The starting design is a helical minibinder of 82 residues, directed at a type II toxin-antitoxin system RelE/ParE family toxin from Verrucomicrobiaceae.

Target sequence: MRYRVVITAPADRNFRDHFQWIRDRSVQGADQWRARIIDAVRSLETDPERHALARESAAFPVSIRCLLVGKGRSAFRILFHVAGEEVRILAIRRPAQDLMNPPDAESGF

Starting design: SRLLKILKENREEVFRLYEEYKRNIGKSKKSREAVERKVAAFLKRLQKKHGLSDSQLELLEMLVYYLKMQSPEDFKRIIENQ

Predicted starting complex, target first:
């Protein structure tokens, strides 16, 4: 089964902001990063529910899943949800240092 | 969730903003951006009122974007249900 992948406005803003930040430091690095993100987003056309729930999922009335791109400090988190035959990309974020403090958003939900 | 509960407690303004967003989908970029600014201002007011962290505001923004993609029937069901 093949899903239609849709990028939301906030995810598109995340993508553009990250791309520019990397490009200011390395044009080649930004191009490589962009290619990796595009490939990862396209990979969600198949079997998107194989990906684990994001910790952010508790804030939503639906399951929000996370696809990791890269490793270590360079890793990005693609947050998405599956609606019928559609995959909606809600955010493209760095690993969340700002979401890990006790008591955090998860304990307040 | 707490964030969804906060939106439900403010459902009159939430519905007004949702309807304004839907009315402006096919209109100019300037008109659509004006609606987005109203939504952003509303979420900032909720952040202050409820003492939300910046991380919680980001989650609220994500939740609002999820909700605006819903049909009117699903939006109403989500916001008006307990």
């Amino acid at each position: 089964m093949r899903y239609r992948v849709v990028i939301t406005a906030p995810a598109d803003r995340n993508f553009r902001d990250h791309f520019q930040w990397i490009r200011d430091r390395s044009v080649q690095g930004a191009d490589q990063w962009r290619a990796r993100i595009i490939d990862a987003v396209r990979s969600l056309e198949t079997d998107p529910e194989r990906h684990a729930l994001a910790r952010e999922s508790a804030a939503f009335p639906v399951s929000i899943r996370c696809l990791l791109v890269g490793k270590g400090r360079s890793a990005f988190r693609i947050l998405f949800h599956v609606a019928g035959e559609e995959v909606r990309i809600l955010a493209i974020r760095r690993p969340a240092q700002d979401l890990m403090n006790p008591p955090d958003a998860e304990s307040g939900f | 969730s707490r964030l969804l509960k906060i939106l439900k407690e403010n459902r009159e303004e939430v519905f007004r903003l949702y309807e304004e967003y839907k009315r402006n989908i096919g209109k100019s970029k300037k008109s659509r951006e004006a609606v987005e600014r109203k939504v952003a201002a509303f979420l900032k007011r909720l952040q202050k009122k409820h003492g939300l962290s910046d991380s919680q505001l980001e989650l609220l923004e994500m939740l609002v974007y999820y909700l605006k993609m819903q049909s009117p029937e699903d939006f109403k069901r989500i916001i008006e249900n307990q």

The binder engages mainly through its third helix. Met62 rests on the target's Phe60, Leu79 and Ala91, while Leu63 and Tyr66 also meet the target loop around Phe60. On either side, the binder's Glu58 forms a salt bridge with the target's Arg93, and Tyr65 lies against the target's Ala9 and Pro10. All structures and binding effects here are computed estimates, which only experiments could confirm.

Each design carries substitutions in the binder and is compared with the incumbent, the best design so far.

The first design combines Tyr65→Phe and Tyr66→Phe, and predicted affinity is essentially unchanged. Both rings keep their target partners, and Phe65 adds Thr8. The hydroxyl groups appear dispensable, but with no gain the starting design stays.

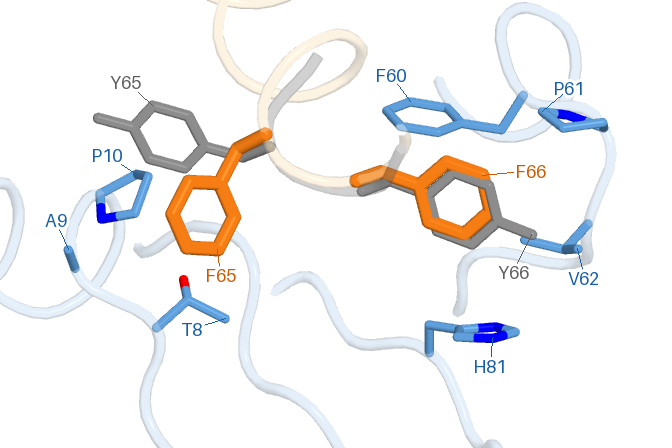
Tyr65→Phe and Tyr66→Phe near the target's Ala9, Pro10, Phe60 and His81, with old side chains gray, new ones orange and target residues blue. Only one of the repeated predictions is pictured each time, with dashes for its possible hydrogen bonds; only those that persist from model to model count as bonds in the text.

Ser55→Glu leaves predicted affinity about level. Serine has no steady contact, whereas glutamate forms a salt bridge with the target's Arg93. An exposed ion pair may barely repay the cost of shedding water and ordering a long side chain. The substitution is not kept.

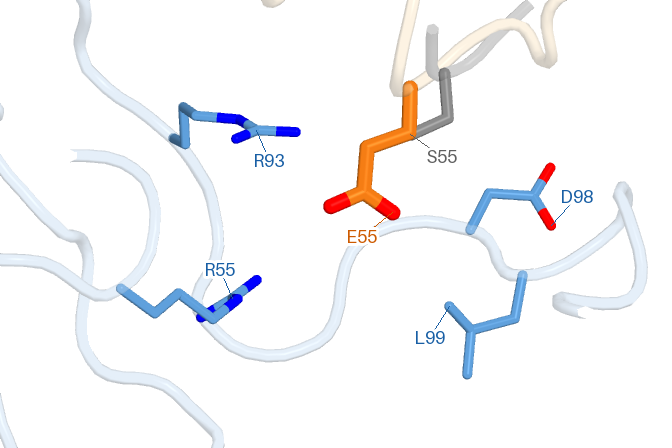
Ser55→Glu with the target's Arg55 and Arg93.

With Gln70→Gly, predicted affinity is higher. The glutamine, in the loop after the third helix, only grazes the target's Arg88, and glycine makes no steady contact. Elsewhere, the binder's Glu61 settles against the target's Pro10. Glycine's backbone freedom may let the helix seat better. This design becomes the incumbent.

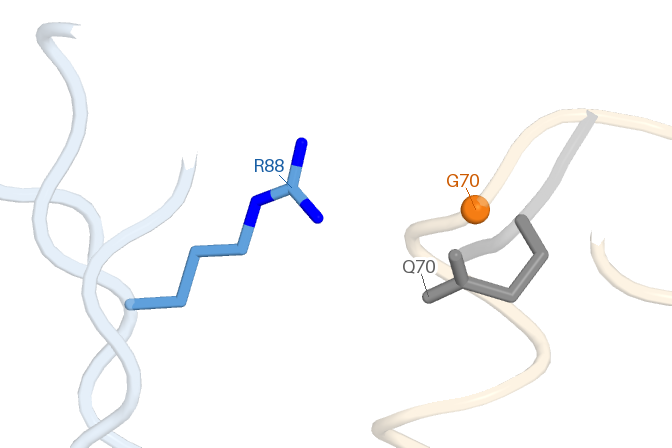
Gln70→Gly beside the target's Arg88.

Pairing Gln56→Leu with Glu61→Ala makes predicted affinity much lower. In the incumbent, Gln56 just brushes the target's Asp104, while Glu61 touches Pro10 and forms a salt bridge with Arg13. The variant cannot be placed reliably on the target, so its contacts are unknown and neither substitution can be blamed alone. Both are dropped.

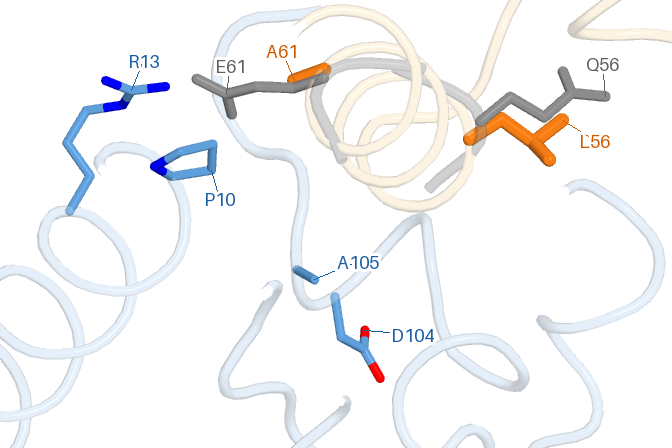
Gln56→Leu and Glu61→Ala with the target's Pro10, Arg13 and Asp104.

Next come Ser55→Asp and Leu59→Ile, for which predicted affinity is much higher. Where serine hardly reached the target's Arg93, aspartate forms salt bridges with both Arg55 and Arg93 of the target. Ile59 lies against the target's Glu56, as leucine did. The shorter acid may sit between the arginines better than glutamate, which engaged only one, although isoleucine could share the credit. Both substitutions are carried forward.

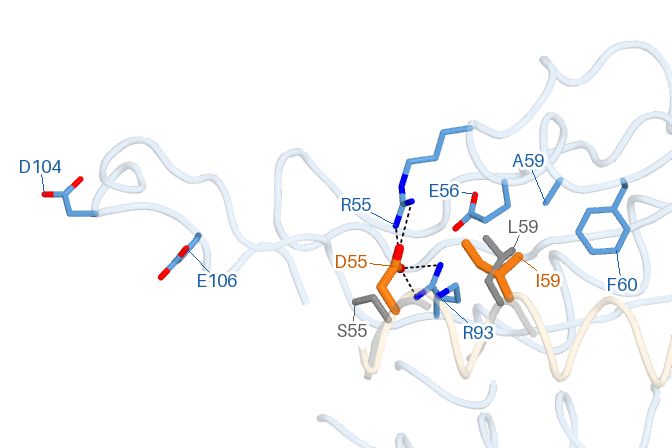
Ser55→Asp and Leu59→Ile among the target's Arg55, Glu56 and Arg93.

Tyr66→Phe on its own makes no appreciable difference to predicted affinity. The ring still meets the target's Phe60, Pro61, Val62 and His81, losing only Leu90. Again the hydroxyl seems to add little, and tyrosine stays.

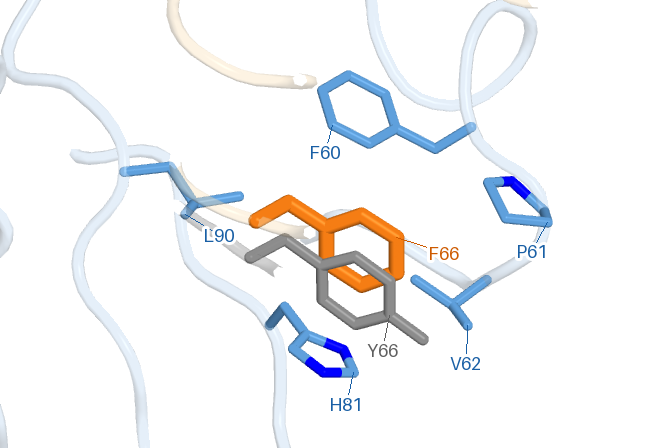
Tyr66→Phe with the target's Phe60, Pro61, Val62, His81 and Leu90.

For Glu58→Trp together with Tyr66→Leu, predicted affinity is far lower. Tryptophan trades the salt bridge to the target's Arg93 for packing against Glu56, Leu79, Ala91 and Arg93, while Leu66 retains only Phe60 and Leu90. The binder's Met62 loses Leu79 and Ala91, and Asp55 loses the target's Arg55. The indole may be crowding methionine out, but the two substitutions cannot be separated. Neither is retained.

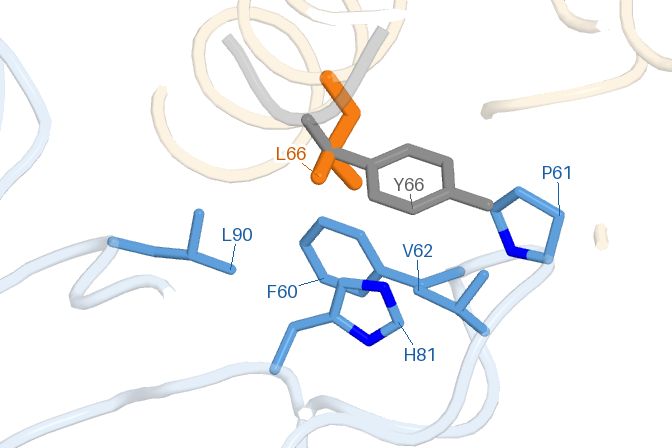
Tyr66→Leu with the target's Phe60, Pro61, Val62, His81 and Leu90.

Lys68→Phe follows, and predicted affinity rises. Neither side chain has a steady target contact, and the binder's Met69 even loses a backbone hydrogen bond to the target's Arg88. The contacts do not explain the gain, which might arise within the binder's own fold. This design takes over as the incumbent.

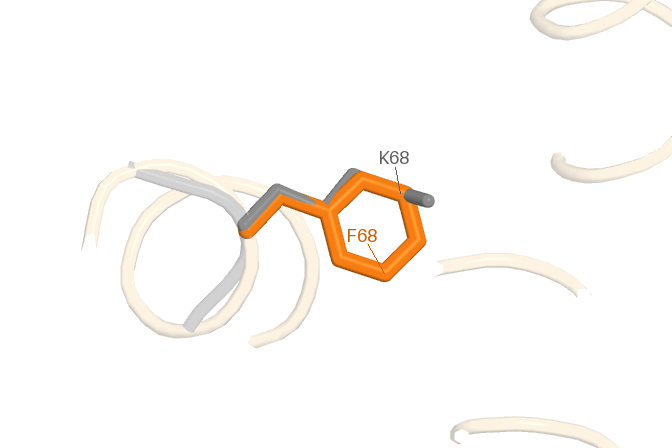
Lys68→Phe, with no target residue close enough to be drawn.

Predicted affinity is lower when Leu4→Thr accompanies Tyr66→Leu. Position 4, in the first helix, only skims the target with either side chain. Leu66 keeps the target's Pro61, Val62 and His81 but loses Phe60 and Leu90, and Asp55 again parts from the target's Arg55. Losing the ring is a plausible cause, though threonine may contribute. The incumbent stands.

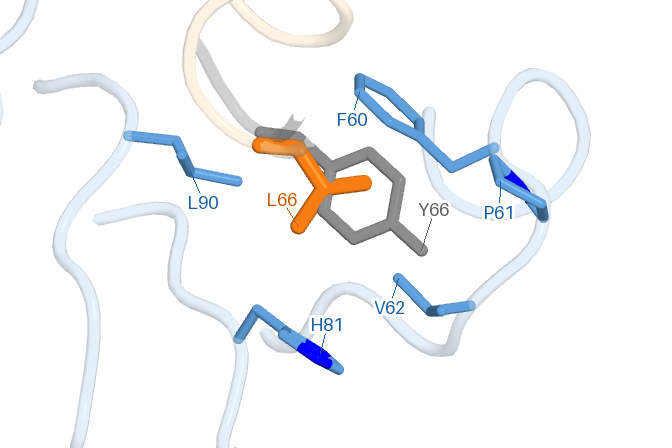
Tyr66→Leu shown against the target's Phe60, Pro61, His81 and Leu90.

Tyr66→Ile, made alone, also lowers predicted affinity and is discarded. Isoleucine reaches the target's Phe60, Val62 and Leu90 but misses Pro61 and His81, and Asp55's bridge to the target's Arg55 goes too. Since phenylalanine is tolerated, this site seems to need the breadth of an aromatic ring as well as hydrophobicity.

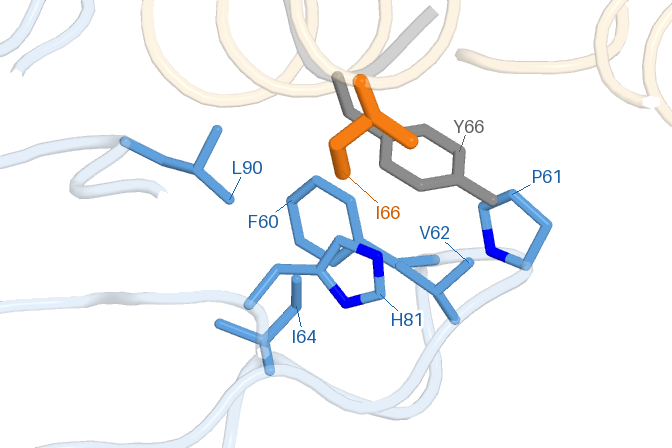
Tyr66→Ile with the target's Phe60, Pro61, Val62, His81 and Leu90.

With Glu58→Thr, predicted affinity holds steady. Threonine still lies against the target's Arg93 but cannot form the salt bridge, and the binder's Asp55 comes close to the like-charged Glu56 of the target. The bridge from position 58 seems expendable, perhaps because Asp55 already pairs with that arginine. Glutamate stays.

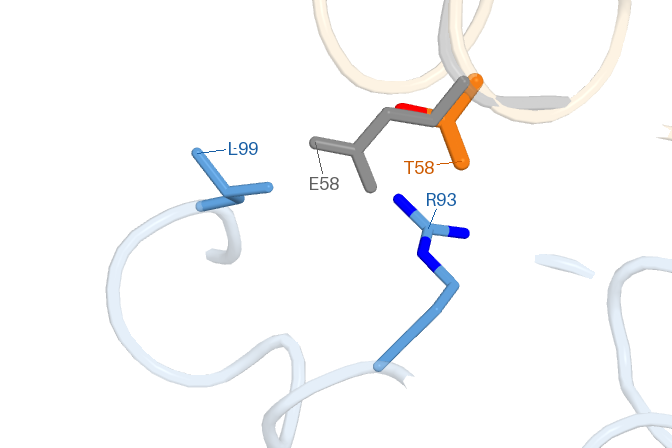
Glu58→Thr beside the target's Arg93 and Leu99.

The design carrying Met62→Gln has much lower predicted affinity. Methionine contacts the target's Phe60, Leu79, Leu90 and Ala91, of which glutamine keeps only Phe60. The binder's Asp55, Tyr66 and Met69 each lose a contact as well. The two side chains are similar in length, so the likely problem is a polar amide in a hydrophobic pocket. Methionine is retained.

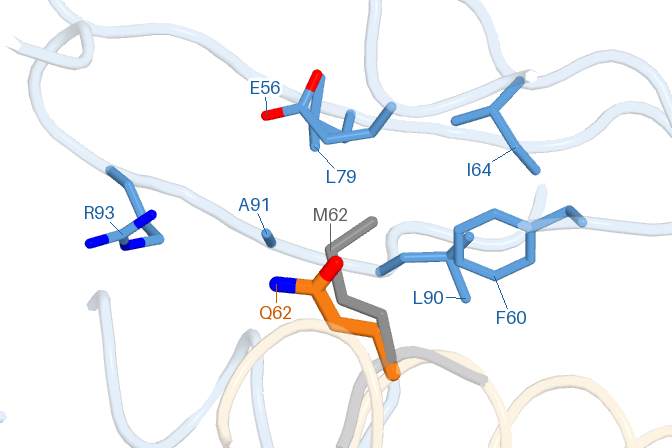
Met62→Gln among the target's Phe60, Leu79, Leu90 and Ala91.

Combining Glu61→Lys and Leu63→Arg leaves predicted affinity far lower. Glu61 had paired with the target's Arg13, and Leu63 had covered Ala59 and Phe60, but the variant yields no trustworthy binding arrangement. Lysine could repel Arg13, and arginine could put a charge against a nonpolar surface. Either might be responsible, and both are rejected.

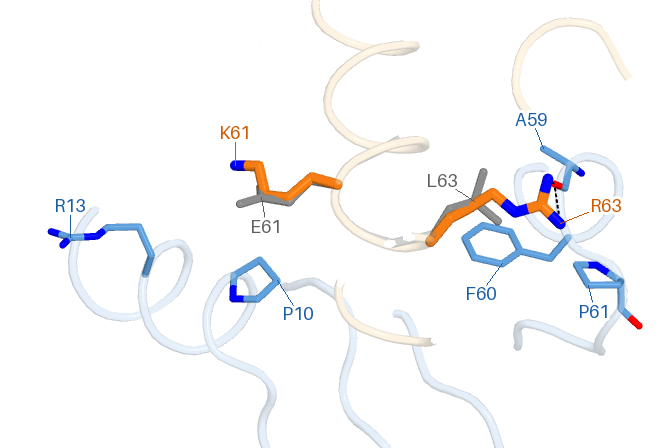
Glu61→Lys and Leu63→Arg with the target's Pro10, Arg13, Ala59 and Phe60.

Glu58→Asp comes with the reversion Ile59→Leu, and predicted affinity is lower. Aspartate makes only glancing contact with the target's Arg93 and Gln97, while Leu59 keeps the contact with Glu56. Asp55 loses the target's Arg55, and Tyr66 loses Leu90. Because threonine was tolerated at 58, the missing salt bridge there is an unlikely sole cause; lost packing on Arg93 or the return to leucine may matter. The incumbent is kept.

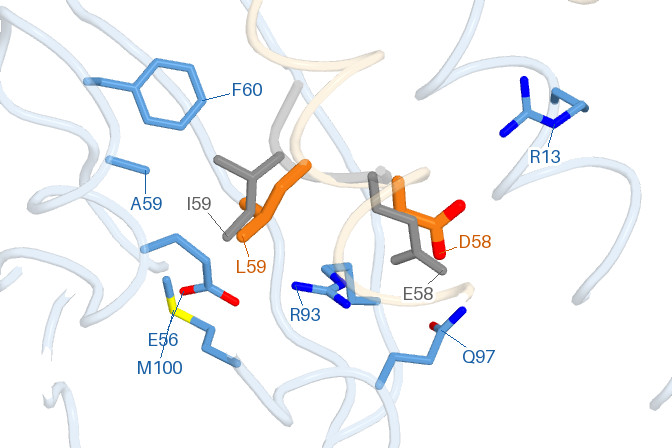
Glu58→Asp and Ile59→Leu near the target's Glu56, Arg93 and Gln97.

Leu4→Trp has little effect on predicted affinity. Unlike the barely engaged leucine, tryptophan donates a hydrogen bond to the backbone of the target's Ala59, but the binder's Ser1 loses its own bond to that residue. One interaction appears simply to replace another, and leucine stays.

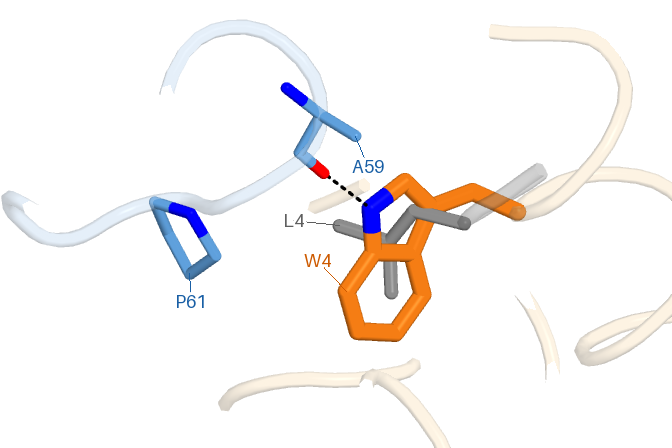
Leu4→Trp next to the target's Ala59 and Pro61.

Tyr66→Phe returns, now alongside Phe68, and predicted affinity is once more about the same. This time the ring preserves all of tyrosine's target partners, including Leu90. The two aromatics look interchangeable, and the incumbent remains.

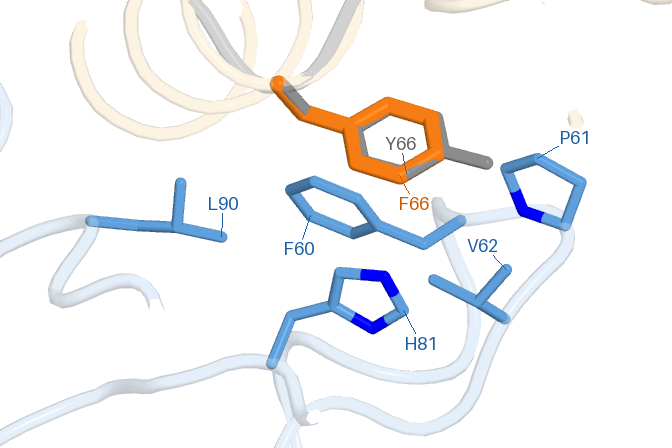
Tyr66→Phe amid the target's Phe60, Pro61, Val62, His81 and Leu90.

After Glu61→Val, predicted affinity hardly moves. Valine keeps the packing against the target's Pro10 and gives up the salt bridge to Arg13, while Met69 regains its backbone hydrogen bond to the target's Arg88. Losing this bridge therefore seems insufficient to explain the earlier declines involving position 61. Valine is not adopted.

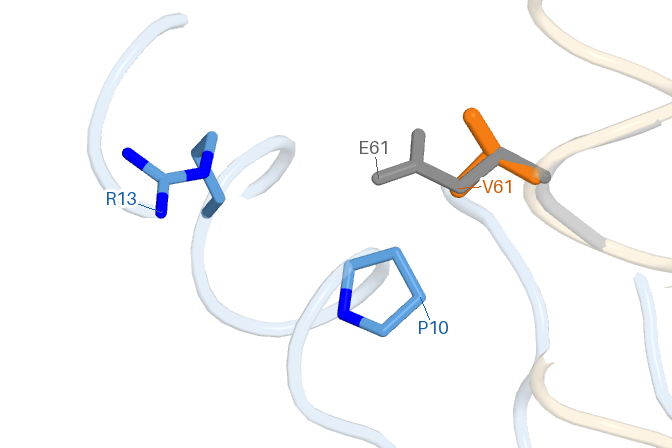
Glu61→Val with the target's Pro10 and Arg13.

With Leu63→Trp, predicted affinity is much lower. Tryptophan keeps leucine's contacts with the target's Ala59 and Phe60, adds Pro61 and forms a hydrogen bond to the Ala59 backbone. However, the binder's Ser1 loses its hold on Ala59, and Asp55 loses the target's Arg55. The bulky ring apparently makes its contacts at the expense of others, so it is rejected.

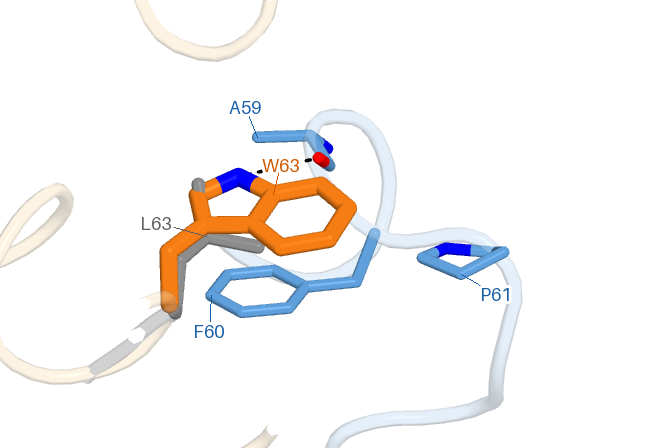
Leu63→Trp against the target's Ala59, Phe60 and Pro61.

Leu63→Phe likewise gives far lower predicted affinity and is not kept. The ring meets the target's Phe60 and Val62 in place of Ala59 and Phe60, and the binder shifts on the target. Both Met62 and Tyr66 lose Phe60, and Glu58 no longer packs against Arg93. Taken with tryptophan, this suggests too little room for an aromatic at 63.

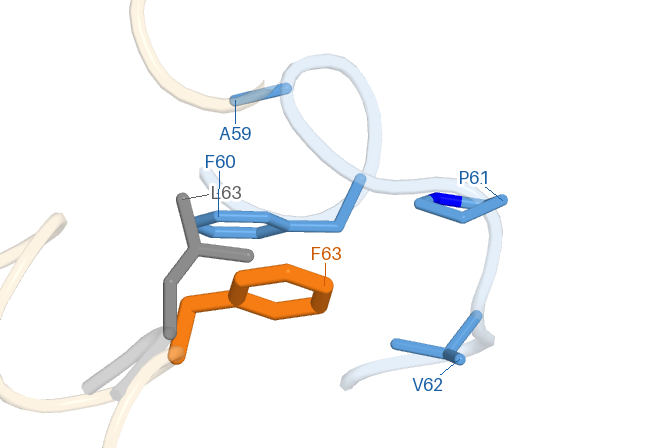
Leu63→Phe with the target's Ala59, Phe60, Pro61 and Val62.

The best design overall carries Ser55→Asp, Leu59→Ile, Lys68→Phe and Gln70→Gly. Its predicted affinity is much higher than that of the starting design, and its interface is modelled with confidence.

Final design: SRLLKILKENREEVFRLYEEYKRNIGKSKKSREAVERKVAAFLKRLQKKHGLSDDQLEILEMLVYYLFMGSPEDFKRIIENQ

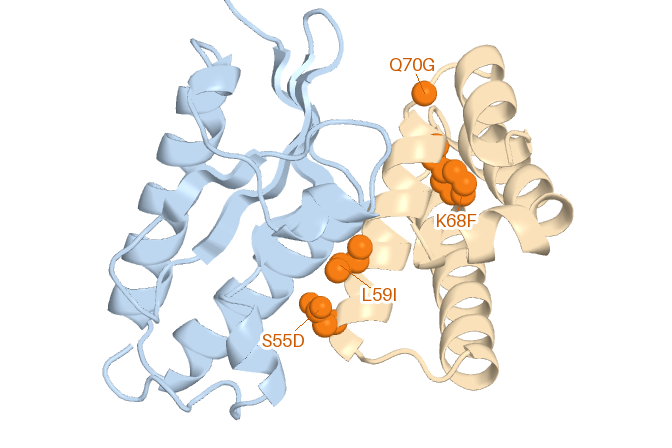
The final complex, with the target pale blue, the binder pale orange and side chains that differ from the start as orange spheres.

For this target, the predictions favor a helix that covers the hydrophobic surface around Phe60. On the binder, that means nonpolar methionine at 62 reaching the target's Leu79, Leu90 and Ala91, a modestly sized leucine at 63, and tyrosine or phenylalanine at 66 spanning toward the target's Pro61 and His81. They also favor Asp55, introduced together with Ile59, bridging the target's Arg55 and Arg93; its link to Arg55 disappears in many designs with lower predicted affinity. Phe68 and Gly70 help without steady target contacts.

The binder's salt bridges at 58 and 61 can each be given up for a side chain that still packs against the target's Arg93 or Pro10, respectively. The predictions argue against a polar amide at 62, aromatic bulk at 63, a branched aliphatic residue at 66, and positive charges placed together at 61 and 63.